# Designing a minibinder against a Rosoideae F-box protein

Target, an F-box protein from Rosoideae: MSKGKGEEAIIQRREKFSWSIDPNAYSRSLFLCLAEYEDYGMVSYSILSVKLRDLFSYAGYFQKPQLQLQQVRKFSGNNLPFFLGCGVWRSNILLGGGTEPRYDHGPYANQPVMGYFHHHPARQIYCFDKHTNEFPLKEMLRGNVQPLLVELDDKLYALGKSVTGASFEVFDPNDNEWSSLPYPRVDCLSYPFAIRDRWAIYDQYFAVAGRRILVSDGIASYWFDTADPKQGWRGLDEFPFMGSTVVVDDGEQFVLFVFKPSDFDVPHISVHLISYDFEYIKRDYSHVSLPLDFPKCCPGYLGDLPLSNHTLVHVGDKIVCLLVSSEQKWTFMCVAFQFIVNGGDEALPPLIIKFLPRSVLVDECIDMDMASSAGQMLGAFLL

Starting binder: DEAKEFFLFLLVQYAKFPRQRKWLLKELIRFAKENGIKVTVEEIEKAGENRENVIELAKKVLESS

Computed backbone of the complex, before any changes:
Amino acid sequence: MSKGKGEEAIIQRREKFSWSIDPNAYSRSLFLCLAEYEDYGMVSYSILSVKLRDLFSYAGYFQKPQLQLQQVRKFSGNNLPFFLGCGVWRSNILLGGGTEPRYDHGPYANQPVMGYFHHHPARQIYCFDKHTNEFPLKEMLRGNVQPLLVELDDKLYALGKSVTGASFEVFDPNDNEWSSLPYPRVDCLSYPFAIRDRWAIYDQYFAVAGRRILVSDGIASYWFDTADPKQGWRGLDEFPFMGSTVVVDDGEQFVLFVFKPSDFDVPHISVHLISYDFEYIKRDYSHVSLPLDFPKCCPGYLGDLPLSNHTLVHVGDKIVCLLVSSEQKWTFMCVAFQFIVNGGDEALPPLIIKFLPRSVLVDECIDMDMASSAGQMLGAFLL
Amino acid sequence: DEAKEFFLFLLVQYAKFPRQRKWLLKELIRFAKENGIKVTVEEIEKAGENRENVIELAKKVLESS
């Protein structure tokens, strides 16, 4: 009798956890923004897409499916800023900021000198609808290199990296104006303090949970409530995160996924729980272990090198996709899983994970004879 | 010092993206020379080996006059 109650609840939870994904229920597409940096100041930015229904149509296949990415937009040249940031606002793809290229203006000025970087961050934002139509957006007040660009409550937030001229700004479409916001403080923990100005020396990691923006330098983290900007940035003691992130609202709390770089053991995704008011944080609640043969399935992915071409995206229905790129050509491994946070049933694991079949995504527009070295994956978005 | 901060941004890109190090090394050296930042090729290449070496070079650059 007592066994039947506990086992019936377990069976009901298993039966609710779906392996049967109906691809036709997914009308949106996954968009990828890529940058390729080449010698002589040449840079290419590509926006690629794949329909979710196509991504999920191979569920149950024995072999890994190979899907062609559709090129939505590509632009290249030696006049484009390097290190653009990317984001989405009003269902439009944004590529913005960066640092302007520089050319030798001497007596040989008609011969471009490639590989220059302008030390002034750029202010412009390129804005595209999903049909590749470009339209104007007012320039930021200050230039930002690889800014976080995120929509919250119909406003666009731009948070620059902690380099020269970095700023935090908000665009209000009702005013058609950018406004300054307080930049995150860099006087974090002071030991060992070789690294106390980390924003300038080290990378910055971002996450967005509800109306709050989280920033981490790998040692400390801070959050900003866009609904209450007067509070400024507030610290999250002892919760630094490093890597690509995605936050999923599971209806009871925020679930933060962090993909750590491979300078550790086998690559994995750490999972953290954050209450809606940020008063309760359960660090390292669980982990999603990636298969040990993961490097063998994506040629040139895992050598003795840092894993820097990766991103996490939530594609709906508590399905998270990890996208990881190959170096020799733009092929991407897509590792997708659906999750359920166990709400206290001790007979079940804390986090229930079911992997979908892995996919390989191929950029159909890459010229095999002209393939560049590895670039940057700027971001991935569901539109 | 804006030049030093941007040099450090490029150095972080050098460390994070090993396959782009050939062109980033050229740019780091060129940028350093143009802006009076005293670094050697050997110091930049050592920074590519691990995070601690990036931090050591960054301190040297930030503390130089």

Every structure and every effect on binding described here is computed rather than measured.

## The aromatic face of helix 1 and the side of helix 2

The first design, F9→M/E27→D, is predicted to diminish binding. In the parent sequence, F9 on helix 1 rests against target F83, V145 and V163, while E27 on helix 2 lies along target G115 and F117. The variant cannot be placed reliably, so its contacts are unknown. Replacing a rigid ring with flexible methionine may loosen the hydrophobic fit, but the shorter aspartate could also be responsible.

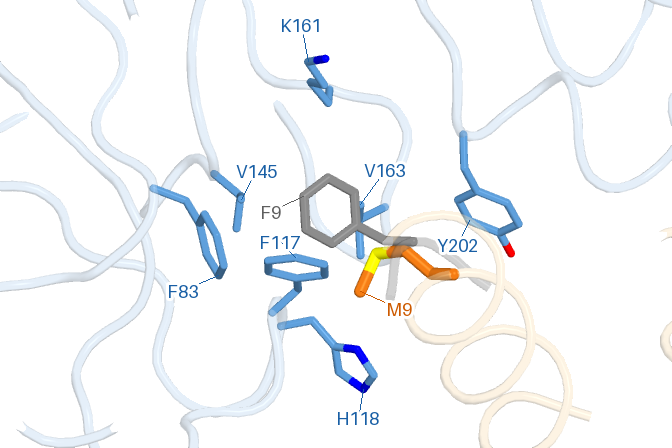
F9→M near target F83, V145 and V163, with the old side chain in gray, the new one in orange and target residues in blue. The close-ups each come from a single predicted structure, whose polar contacts are dashed; the text follows the consensus of the predictions, so the two can differ.

R19→I/Q20→M leaves predicted binding about the same. The binder shifts, and position 19 on helix 2 moves from target A374 to E327. Q20 touches target Y37 and hydrogen-bonds to the A374 backbone, whereas M20 makes only nonpolar contacts with Y37, F83 and A374. Extra packing may offset the lost bond. The parent sequence is kept.

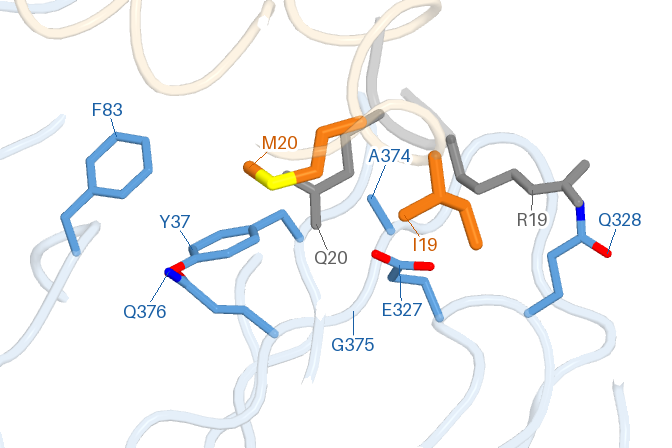
R19→I/Q20→M beside target Y37, F83, E327 and A374.

F6→V/R51→Q is predicted to diminish binding and is dropped. F6 on helix 1 sits against target T99 and F117, while R51 on helix 4 only grazes target M242. No reliable placement emerges for the variant. The smaller valine is the likelier culprit, given how little R51 touches, though the pair cannot be separated.

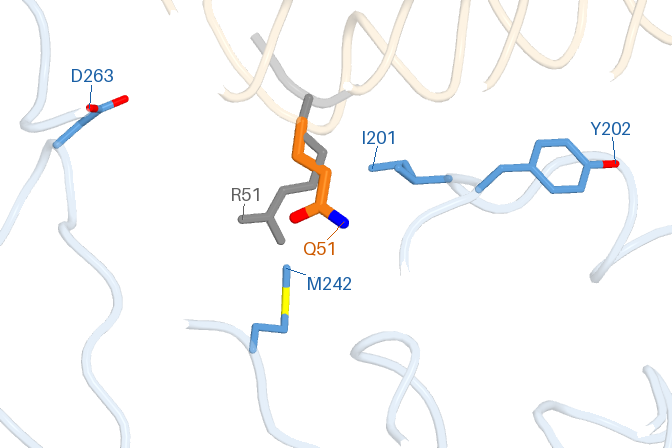
R51→Q near target I201, Y202 and M242.

## The N-terminus and the loop after helix 1

With D1→M/R30→A, the design is predicted to boost binding. D1 has no lasting contact, but M1 settles among target H119, P121, V145 and T164. On helix 2, A30 gives up the arginine's hydrogen bond and packing with target Y116. A flexible hydrophobic side chain covering a fresh patch plausibly outweighs that loss, although binder R19 and Q20 also gain hydrogen bonds, to target E327 and Q376. This becomes the parent sequence.

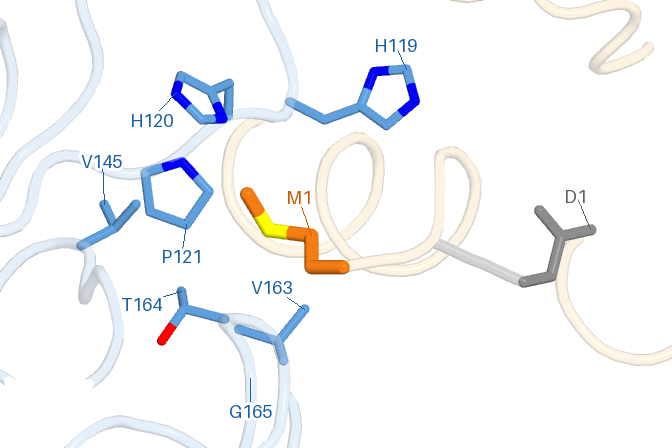
D1→M among target H119, P121, V145 and T164, with the old binder overlaid on the new pose.

For F17→Y/R51→K, the prediction is essentially unchanged binding. In the loop after helix 1, tyrosine meets the same target residues as phenylalanine: S308, E327 and Q376. R51 now leans on target Y202, while K51 merely brushes R198 and I201. Both conservative substitutions appear tolerated, and neither is carried forward.

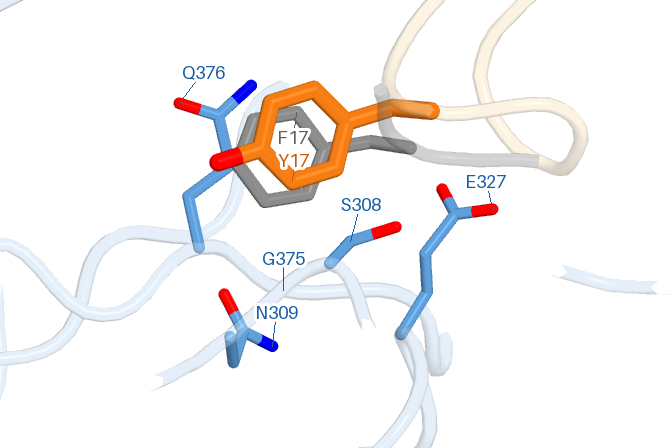
F17→Y beside target S308, E327 and Q376.

E2→T/E5→Q is predicted to boost binding, and both substitutions join the parent sequence. Position 2 only skims target H119 before and after. At the start of helix 1, Q5 keeps the glutamate's contact with target V163 and adds T164. Removing negative charge next to this uncharged patch may help, but such small contact changes explain little.

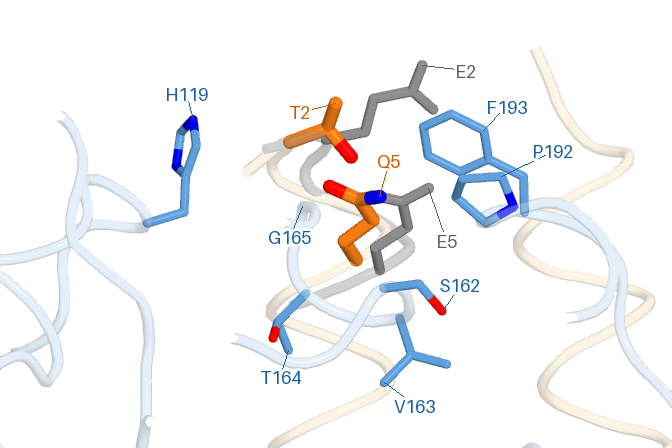
E2→T/E5→Q near target H119, V163 and T164.

## Helix 4 and the edges of the interface

The design E27→N/I55→V is predicted to boost binding. N27 stays against target F117 but loses the glutamate's hydrogen bond to the Y116 backbone. On helix 4, position 55 leaves target I201 for D197, W199 and Y202. As the binder shifts, its L8 reaches target V163 and its V12 reaches W199 and D203. The smaller valine may let helices 1 and 4 seat better, though N27 could contribute. Both are carried forward.

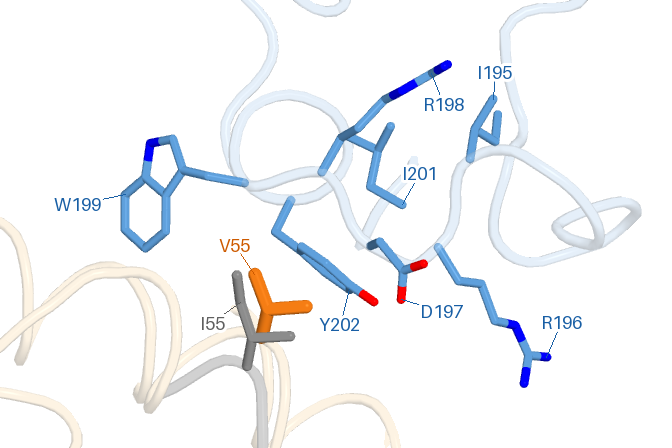
I55→V near target D197, W199, I201 and Y202.

A large change follows M1→D/E52→D, which is predicted to diminish binding sharply. D1 loses all of methionine's contacts with target H119, P121, V145 and T164. The binder moves, parting its F6 from target F83 and its L8 from V163. Position 52 on helix 4 stays clear of the target in either form, so the likeliest reading is that M1 anchors the N-terminus. The parent sequence keeps it.

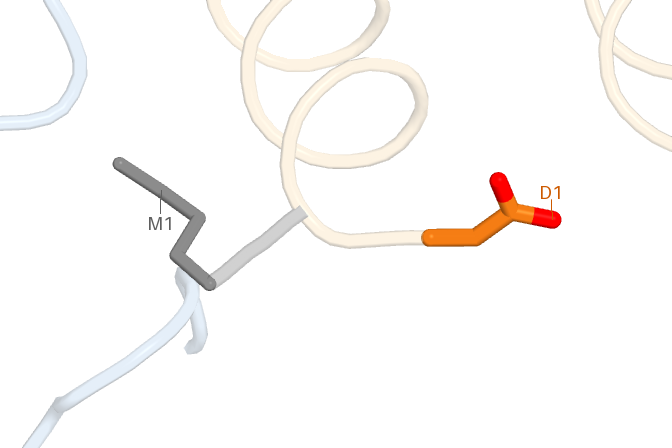
M1→D, with the old binder overlaid on the new pose and no target residue close enough to be drawn.

L8→V/N35→H makes little difference to predicted binding and is not adopted. Valine on helix 1 still reaches target V163 and Y202, and position 35 on helix 2 remains at the fringe of target H119. A smaller hydrophobic residue seems sufficient at position 8.

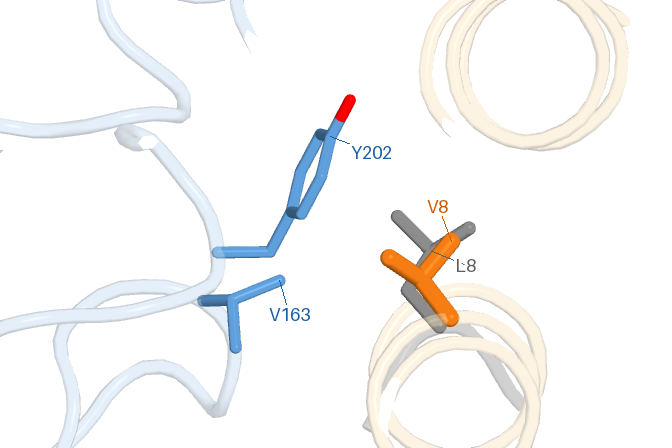
L8→V beside target V163 and Y202.

## Helices 1 and 2 around target F83 and F117

A15→M/W23→V is predicted to diminish binding severely, so the parent sequence stands. W23 on helix 2 spreads across target Y37, E38, D39, F82, F83, F117 and A374, and hydrogen-bonds to the E38 backbone. Valine retains only a contact with E38, having neither the broad ring nor the NH donor of tryptophan. On helix 1, A15 fits against target W199, whereas M15 just grazes L307 as the binder shifts. The emptied tryptophan site probably dominates, but extra bulk at 15 may also hurt.

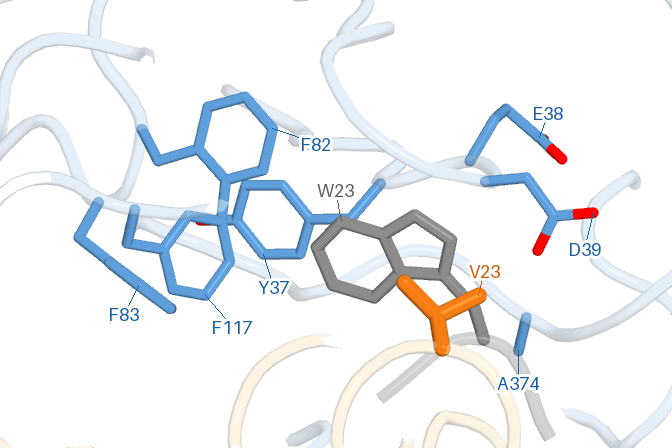
W23→V among target Y37, E38, F82, F83 and F117.

T2→V/F9→Y is also predicted to diminish binding greatly. Locally it looks favorable: V2 sits more firmly on target H119 than threonine does, and Y9 keeps F83, V145 and T164, adds V163 and turns its Q146 contact into a hydrogen bond. However, binder M1 comes away from target H119, P121 and V145. Either substitution might displace that anchor, and burying a hydroxyl may carry its own cost. Neither is kept.

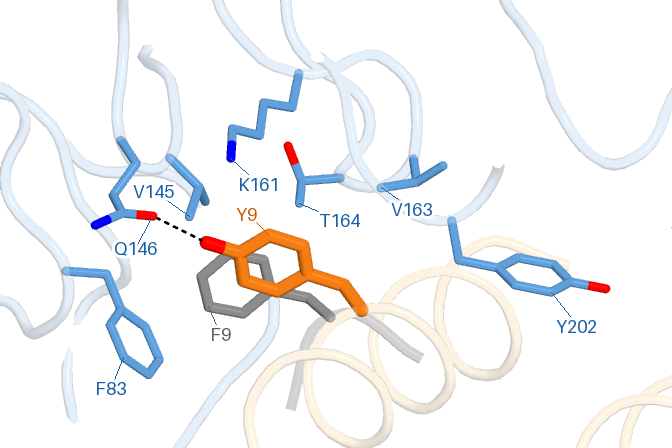
F9→Y among target F83, V145, Q146, V163 and T164.

On helix 2, R21→N/E34→R is predicted to diminish binding by a wide margin and is discarded. E34 forms a salt bridge with target R102. R34 touches R102 and Y116, but puts two positive charges together. Position 21 goes from no contact to a glancing one with target A374. Repulsion is the natural explanation, and the accompanying shift also costs contacts at binder M1, F6 and L8.

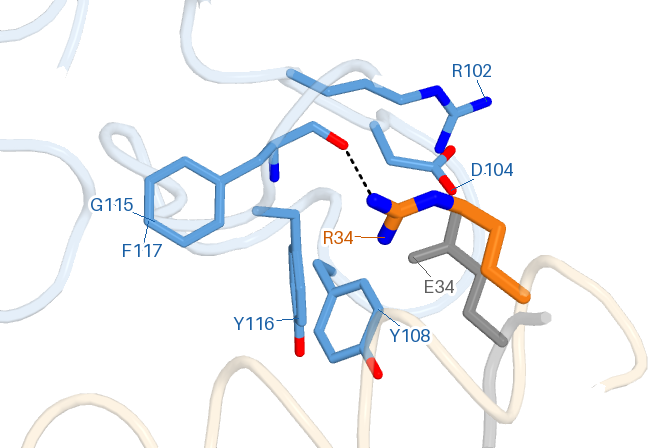
E34→R near target R102 and Y116.

The prediction for Q13→M/F31→Q is strongly diminished binding, leaving the parent sequence in place. M13 on helix 1 still touches target F83 but cannot make glutamine's hydrogen bond to Q376. On helix 2, Q31 trades the phenylalanine's packing against target H119 for a hydrogen bond to the F117 backbone. Binder F6 and L8 lose contacts too. Either substitution could be responsible, since each removes an interaction suited to its surroundings.

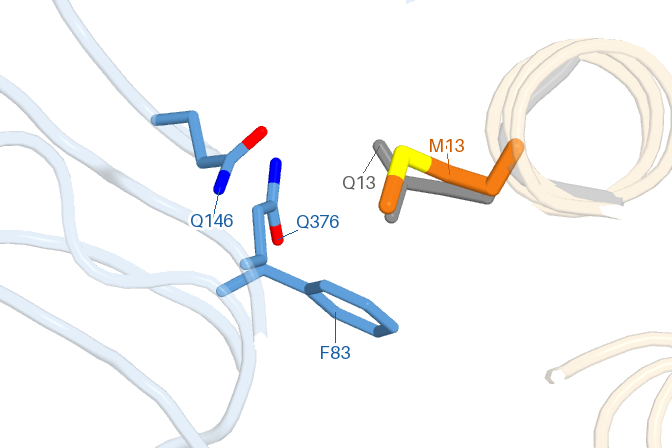
Q13→M near target F83, Q146 and Q376.

Q5→E/N27→E, which restores two starting glutamates, is predicted to diminish binding. E5 keeps target V163 but loses T164. E27 regains its hydrogen bond to the target Y116 backbone, while binder F6, V12 and A15 lose contacts with target H118, D203 and W199, respectively. A neutral amide thus seems preferable at one or both positions, and Q5 and N27 stay.

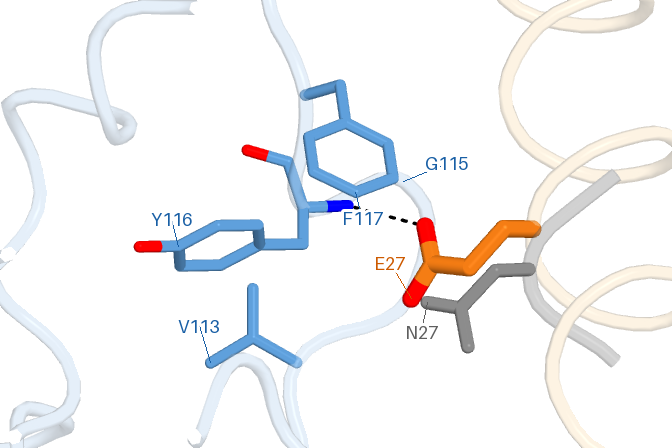
N27→E beside target G115, Y116 and F117.

L10→A/R21→H is predicted to diminish binding substantially and is set aside. L10 on helix 1 spans target F83 and F117, but alanine reaches only F117, and binder F6, L8 and V12 also lose contacts. Position 21 does not engage the target either way, which points to a gap left in the hydrophobic center as the probable cause.

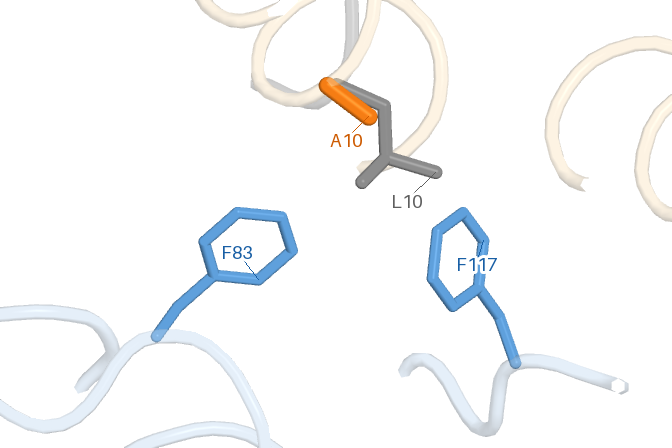
L10→A beside target F83 and F117.

## The interface as a whole

The best design carries D1→M/E2→T/E5→Q/E27→N/R30→A/I55→V. It is predicted to bind far better than the starting binder, with a confidently modelled interface.

Its sequence: MTAKQFFLFLLVQYAKFPRQRKWLLKNLIAFAKENGIKVTVEEIEKAGENRENVVELAKKVLESS

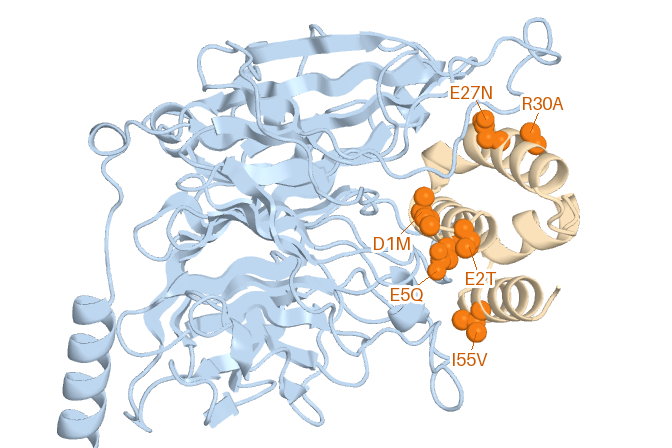
The final complex, with the target in pale blue, the binder in pale orange and side chains that differ from the start as orange spheres.

Because substitutions come in pairs, the preference at any one position is an inference. The predictions favor large hydrophobic side chains around target F83 and F117: phenylalanine at binder positions 6 and 9, leucine at 10 and tryptophan at 23. They also favor methionine at position 1, reaching target H119, P121 and V145, with F31 next to H119. Against target W199 and Y202, compact residues such as binder V12, A15 and V55 appear to fit well.

The favored polar residues have specific partners: binder Q13 hydrogen-bonds to target Q376, and binder E34 pairs with target R102. In the final model, binder K16, R19, K26 and K59 also form salt bridges with target D203, E327, D39 and D197, respectively. Neutral residues at binder positions 2, 5 and 27 fare better as a group than glutamates, while conservative changes at 8, 17 and 51 seem tolerated.

The predictions argue against shrinking the central hydrophobic residues, putting aspartate at position 1 or facing target R102 with a positive charge. They also argue against judging a design by one added hydrogen bond, since variants that gain one can lose packing elsewhere and come out with weaker predicted binding.